# Mutating a nanobody against Mini-ribonuclease 3

The target is Mini-ribonuclease 3 from Listeria monocytogenes serovar 1/2a.

Target sequence: MAEVKEYKQLNGLALAYMGDAVYEKFIREYLLAAGKTKPNQLHKTATKFVSAKGQAVALKAMIAEGFLTEEEDRIAKRGRNAKSYTVPKNTDPGTYSMSTSFEAVLGYLYLAGEMERLQEWMEKALEIVEKGVETN

Starting nanobody, numbered sequentially along the chain: EVQLVESGGGLVKPGGSLRLSCAASGFTLGTAWNFWFRQAPGKEREFVSAILVSGFTNYADSVKGRFTISRDNAKNSLYLQMNSLRAEDTAVYYCVTLQPGLIVSREYWGQGTLVTVSS

A model of the two together, with the target as the first chain:
Amino acid sequence: MAEVKEYKQLNGLALAYMGDAVYEKFIREYLLAAGKTKPNQLHKTATKFVSAKGQAVALKAMIAEGFLTEEEDRIAKRGRNAKSYTVPKNTDPGTYSMSTSFEAVLGYLYLAGEMERLQEWMEKALEIVEKGVETN
Amino acid sequence: EVQLVESGGGLVKPGGSLRLSCAASGFTLGTAWNFWFRQAPGKEREFVSAILVSGFTNYADSVKGRFTISRDNAKNSLYLQMNSLRAEDTAVYYCVTLQPGLIVSREYWGQGTLVTVSS
Repeated sequence: MAEVKEYKQLNGLALAYMGDAVYEKFIREYLLAAGKTKPNQLHKTATKFVSAKGQAVALKAMIAEGFLTEEEDRIAKRGRNAKSYTVPKNTDPGTYSMSTSFEAVLGYLYLAGEMERLQEWMEKALEIVEKGVETN
Repeated sequence: EVQLVESGGGLVKPGGSLRLSCAASGFTLGTAWNFWFRQAPGKEREFVSAILVSGFTNYADSVKGRFTISRDNAKNSLYLQMNSLRAEDTAVYYCVTLQPGLIVSREYWGQGTLVTVSS
């Protein structure tokens, strides 16, 4: 893996840029490995998890559980403070800000080489979103 | 060297129960995704259940509520408790592990254990 020596200095949007890709790969790999989702429904199913809404739901629950470390909380604040010219249609700014925070932490963990913690984050988010769909 | 050895298969009447075991060596199950897959005669292999590193579990709709996957980290073993068995559950059951930490994830498969549900 190429070393990004200045990852600690990256702003929240740059970290979220990386986290977006990392989480998408994880979700796609899970859905394909589990074999539960028909090929023509893979995109729709993946969107439950990788959308701004799905990510915001996961992060809110993780914060409520005290899941984040102090460092992760600081990185999440960088994601919340990140400015963007474009907020997706039909997504409120609070939800978008929360999803950017979620992705920023994942991007940070990935670039820092914290692979065990990264896995823990992504599986926790997967569980939260999947249980929310099935139980509600 | 990774080895996955299934056991506990057999012949059972409809409505009965079986517990499958998978003993792993050369690898720690709790660090990977662990699965049960099955293959009935003349059919493709199909997903049955998964347990993730975190312990989160998932099931195929056809077995949800009847089958329970679990992992005992102290024994490095994976289990599948199968209740309310039906004829359509007849298959060879495989223990499968997807090992993380590689650019391409590596799958390991056991040899399988036969479950026959018959009157």

All structures and binding outcomes here are predictions from modelled interfaces, not measurements.

## Thr28Ser

Thr28Ser, in CDR1, is predicted to leave the stability of the complex unchanged. Neither side chain engages the target steadily, so the lost methyl group probably matters little. The starting design remains the current lead.

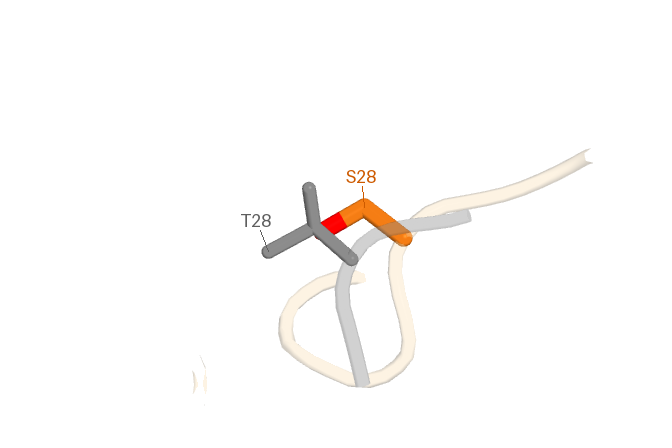
Thr28Ser, with the old side chain gray and the new one orange; target residues, blue in other close-ups, are too distant to appear. Here and below, any dashes link polar atoms that lie close in one sampled model; a bond that most other predictions lack is treated as absent in the text.

## Phe56Arg

The CDR2 mutation Phe56Arg is predicted to destabilize the complex severely. The phenyl ring lies against the target's Glu127 and Glu130, whereas the arginine variant has no reliable binding mode. Those acids might seem to invite a positive charge, but flat, nonpolar packing appears to matter more.

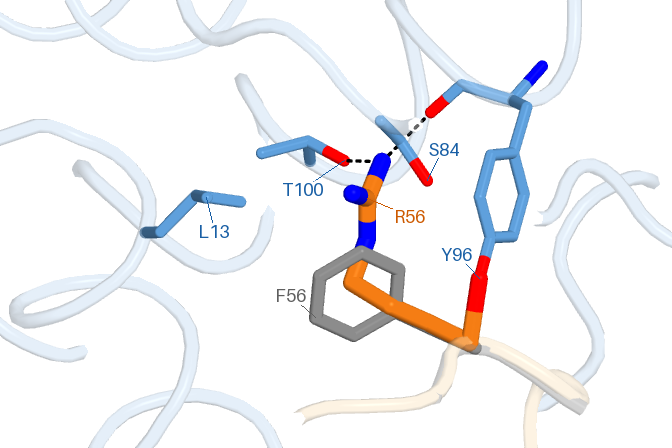
Phe56Arg, with the old binder overlaid on the new pose near target Leu13, Ser84, Tyr96 and Thr100.

## Leu52Arg

A large destabilization is predicted for Leu52Arg, also in CDR2. Leucine nestles against target Tyr30 and Glu123, and with arginine the nanobody cannot be placed convincingly. A long, charged side chain probably fits this spot poorly.

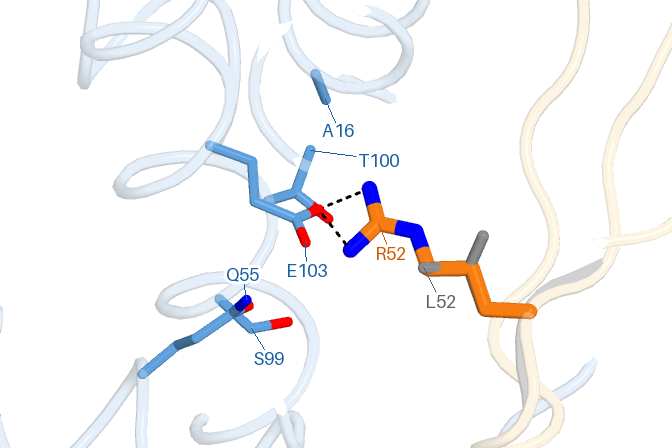
Leu52Arg, with the old binder overlaid on the new pose near target Ala16, Gln55, Ser99, Thr100 and Glu103.

## Leu29Phe

With Leu29Phe in CDR1, predicted stability stays about the same. Neither residue holds a contact with the target, and small rearrangements elsewhere bring no net benefit.

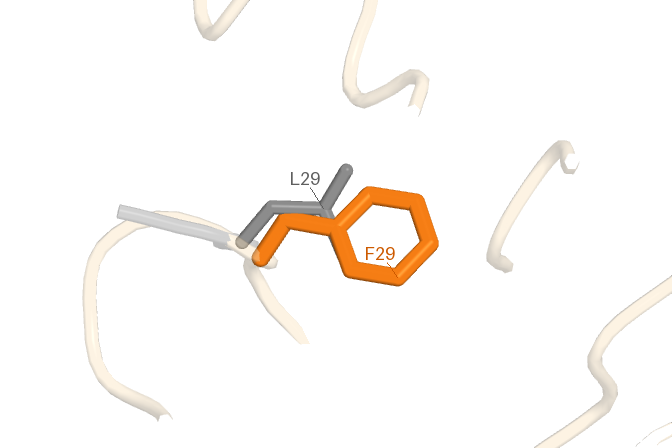
Leu29Phe, with no target residue near enough to draw.

## Leu52Ser

Leu52Ser is predicted to destabilize the complex greatly. The leucine's packing against target Tyr30 and Glu123 gives way to an uncertain pose. Since a small polar residue fares as badly as a large charged one, this position likely needs hydrophobic bulk.

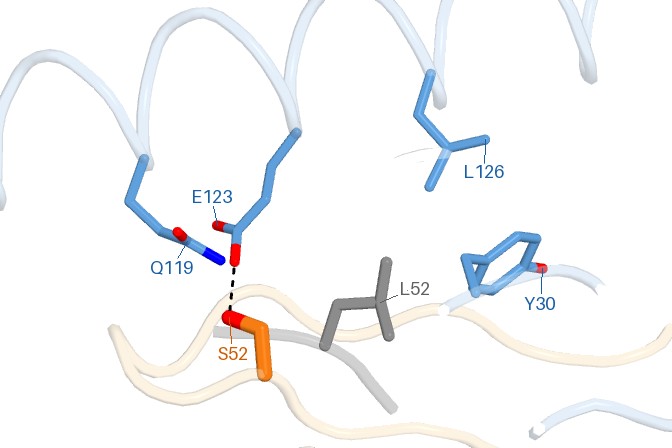
Leu52Ser beside target Tyr30, Gln119, Glu123 and Leu126.

## Val53His

In CDR2, Val53His is predicted to destabilize the complex. Valine touches target Glu123 and hydrogen-bonds to it through the backbone. The histidine variant settles into no dependable pose, so its contacts cannot tell us why.

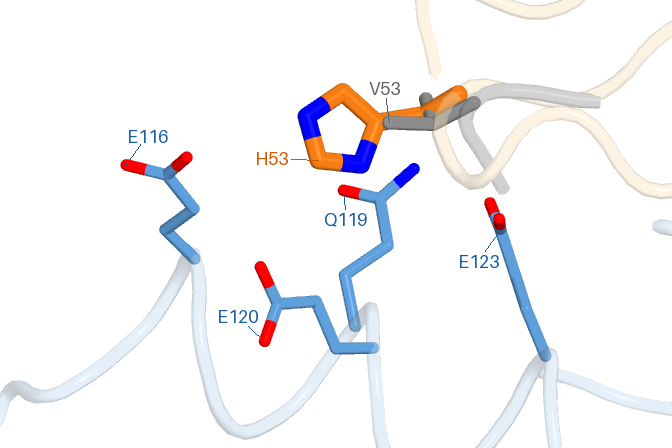
Val53His near target Glu116, Gln119, Glu120 and Glu123.

## Val53Tyr

Val53Tyr comes out neutral for predicted stability and is not kept. Tyrosine preserves the backbone hydrogen bond to target Glu123 and leans on target Gln119 and Glu120, while the binder's Phe56 slips off target Glu130. A large ring can fit, so size alone is unlikely to explain the histidine result.

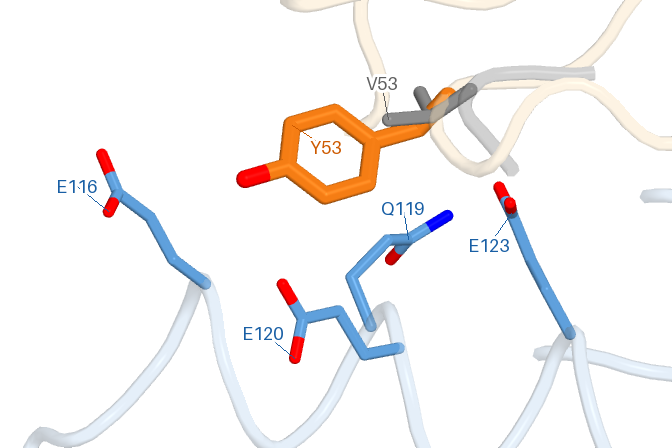
Val53Tyr near target Glu116, Gln119, Glu120 and Glu123.

## Phe35Val

Phe35Val, in CDR1, is predicted to stabilize the complex slightly and gives the new current lead. Phenylalanine rests on target Ala33, which valine only grazes. The binder's Phe56 picks up target Lys131, while its Phe47 and Asn58 let go of target Lys36. These exchanges do not readily explain the gain.

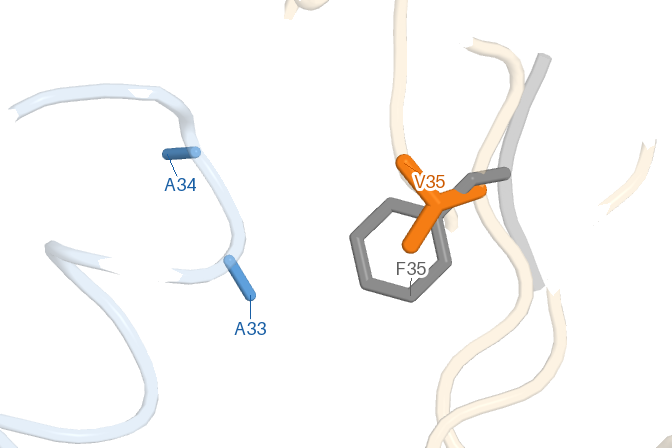
Phe35Val opposite target Ala33 and Ala34.

## Gln99Arg

No real change in stability is predicted for Gln99Arg in CDR3, so the current lead stands. Neither side chain has a lasting partner on the target. The nearby binder Gly101 gains a backbone hydrogen bond to target Lys25, without overall benefit.

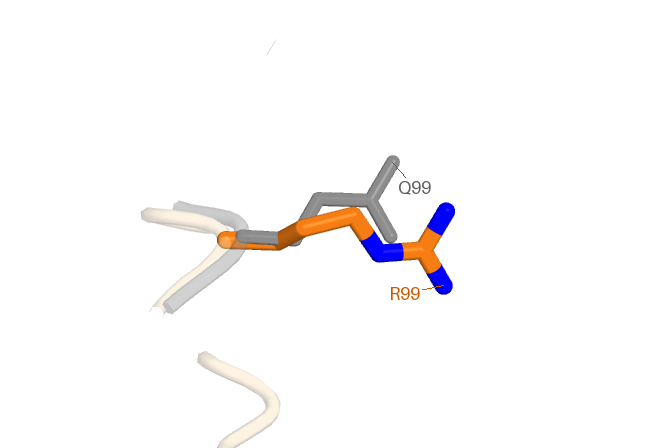
Gln99Arg, with no target residue within drawing range.

## Val53His alongside Val35

In the current lead, which now carries Val35, Val53His is predicted to destabilize the complex sharply. Valine's packing and backbone bond to target Glu123 again give way to an unreliable pose. Histidine is thus disfavored with either residue at position 35.

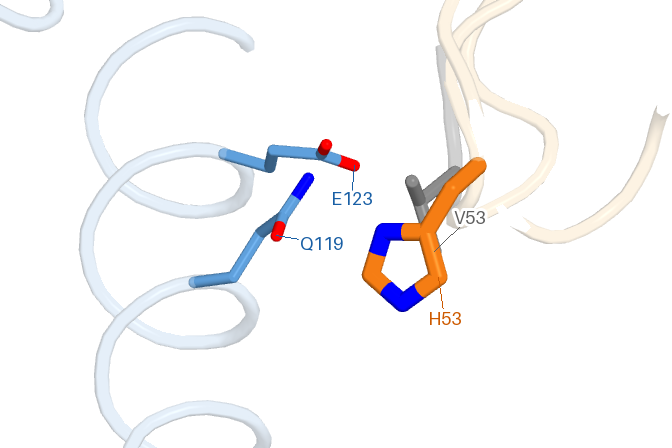
Val53His beside target Gln119 and Glu123.

## Leu98Tyr

A slight stabilization is predicted for Leu98Tyr in CDR3, and it is carried forward with Val35. Both leucine and tyrosine sit against target Ala33. Elsewhere, the binder's Phe37 now meets target Gly35, and its Leu52 reaches target Leu126, so the larger ring may subtly improve how the nanobody sits.

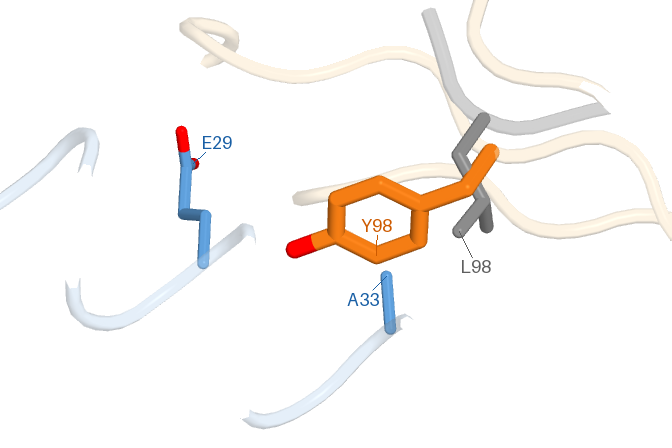
Leu98Tyr next to target Glu29 and Ala33.

## Trp33Lys

Trp33Lys, in CDR1, is predicted to destabilize the complex drastically. Tryptophan spreads across target Phe26, Glu29, Tyr30 and Ala33 and hydrogen-bonds to Glu123; with lysine, no credible pose emerges. Despite the nearby acids, a flexible charged chain probably cannot replace the broad indole surface.

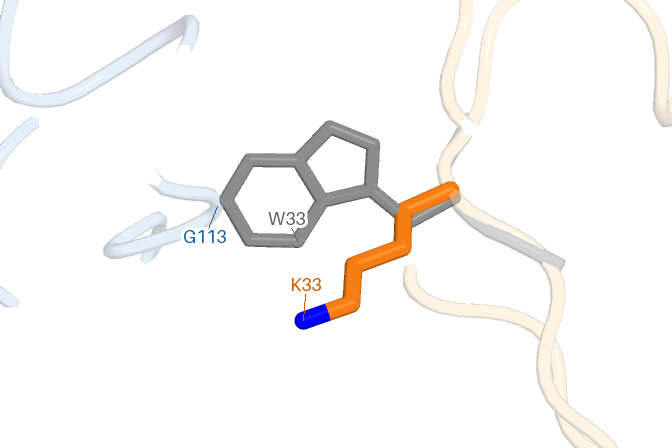
Trp33Lys, with the old binder overlaid on the new pose near target Gly113.

## Pro100Leu

The CDR3 mutation Pro100Leu is predicted to stabilize the complex a little, and it joins the current lead. Proline only brushes target Glu29 and Gln119, whereas leucine packs against target Phe26 and Glu29. Longer hydrophobic reach may be responsible, though removing proline also frees the loop's backbone.

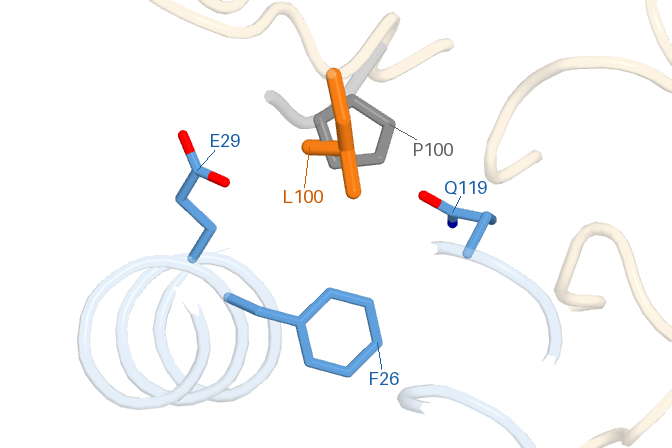
Pro100Leu among target Phe26, Glu29 and Gln119.

## Val35Phe

Val35Phe restores the original residue and is predicted to stabilize the complex, making this variant the current lead. Valine scarcely reaches target Ala33, while phenylalanine covers both Ala33 and Ala34. The binder's Phe37 shifts onto target Ala34, and its Phe47 and Asn58 recover target Lys36.

The opposite mutation was slightly favorable earlier. Tyr98 and Leu100 have arrived since, which suggests that the preference at position 35 depends on CDR3.

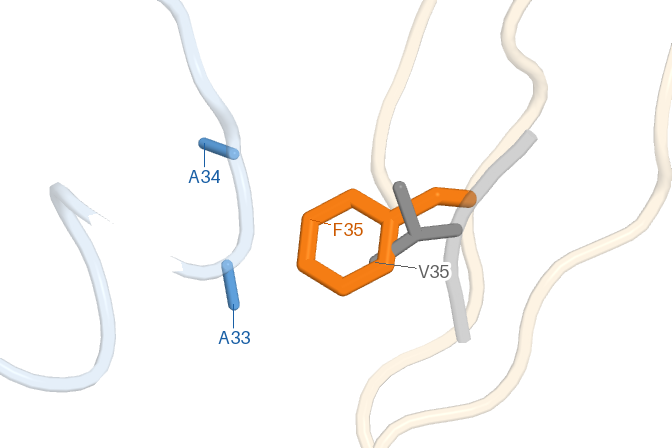
Val35Phe opposite target Ala33 and Ala34.

## Leu102Ile

Predicted stability is essentially unaffected by Leu102Ile in CDR3, and leucine stays. Leucine lies against target Tyr110, whereas isoleucine just skims target Met1 and Lys25. Gains elsewhere, such as binder Leu52 on target Leu126, may offset this and the lost contacts with target Lys36.

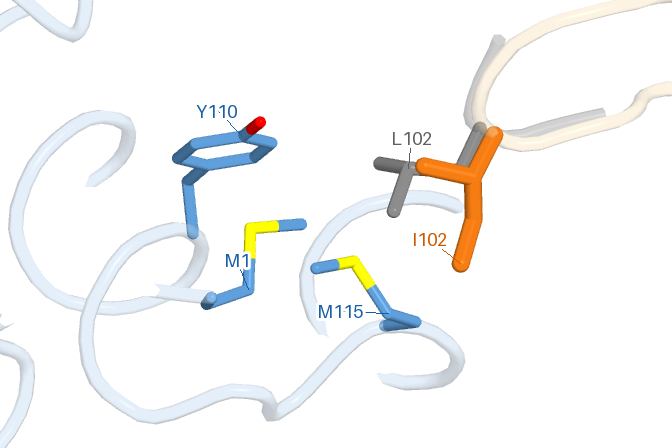
Leu102Ile with target Met1, Tyr110 and Met115.

## Val53Leu

Val53Leu is predicted neither to stabilize nor to destabilize the complex, so valine is retained. Leucine gives up the packing against target Glu123 but keeps the backbone hydrogen bond. As with tyrosine, that bond seems to matter more than the exact side-chain contact.

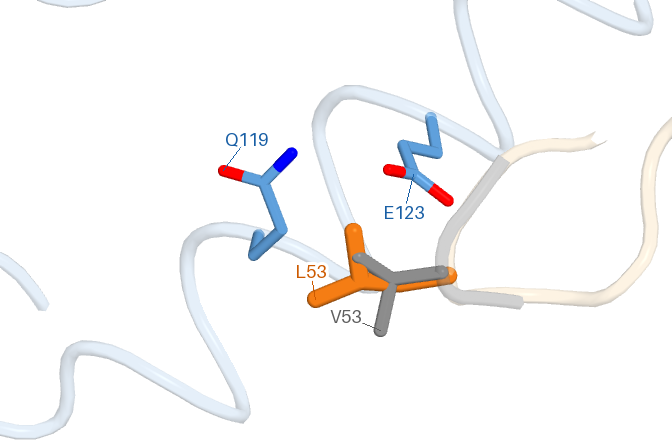
Val53Leu beside target Gln119 and Glu123.

## The best design: Leu98Tyr with Pro100Leu

Final sequence: EVQLVESGGGLVKPGGSLRLSCAASGFTLGTAWNFWFRQAPGKEREFVSAILVSGFTNYADSVKGRFTISRDNAKNSLYLQMNSLRAEDTAVYYCVTYQLGLIVSREYWGQGTLVTVSS

With Phe35 restored, only Leu98Tyr and Pro100Leu separate this design from the start. Its complex is predicted to be far more stable, although the modelled interface is only moderately confident. In this model Tyr98 hydrogen-bonds to target Glu29, and framework Lys64 forms a salt bridge with target Glu134. The packing seen earlier for Leu100 is not among the final contacts, so its role is less certain.

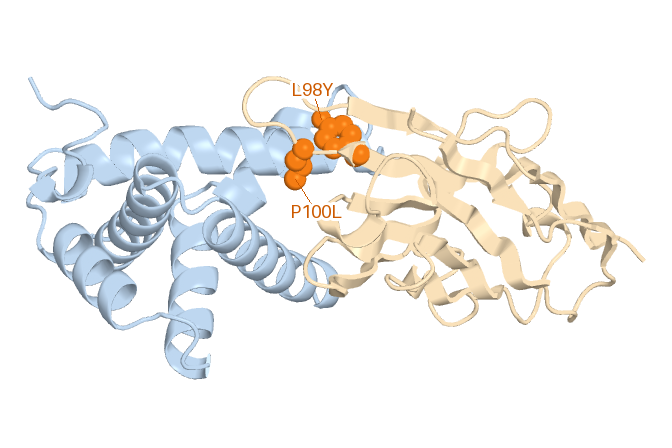
The final complex, with the target pale blue, the binder pale orange and the side chains from Leu98Tyr and Pro100Leu as orange spheres.

## What this target wants from a binder

The predictions favor aromatic and hydrophobic side chains against the target's helices, even though these are rich in glutamate. The binder's core appears to be a broad indole at Trp33 over target Phe26 to Ala33, aliphatic bulk at Leu52 against target Tyr30 and Glu123, and a flat ring at Phe56 on target Glu127.

Hydrogen bonds surround that core. The binder's Trp33, Ser54 and Val53 backbone engage target Glu123, its Asn58 reaches target Tyr30, Lys36 and Glu130, and its Tyr98 and Ser105 meet target Glu29.

In CDR3 the models prefer tyrosine at 98 and leucine at 100 and, with those present, phenylalanine at CDR1 position 35. Position 53 accepts valine, leucine or tyrosine, and the mutations tried at 28, 29, 99 and 102 make little difference. The predictions argue against histidine at 53, serine at 52, and trading the packing at 33, 52 or 56 for a positive charge.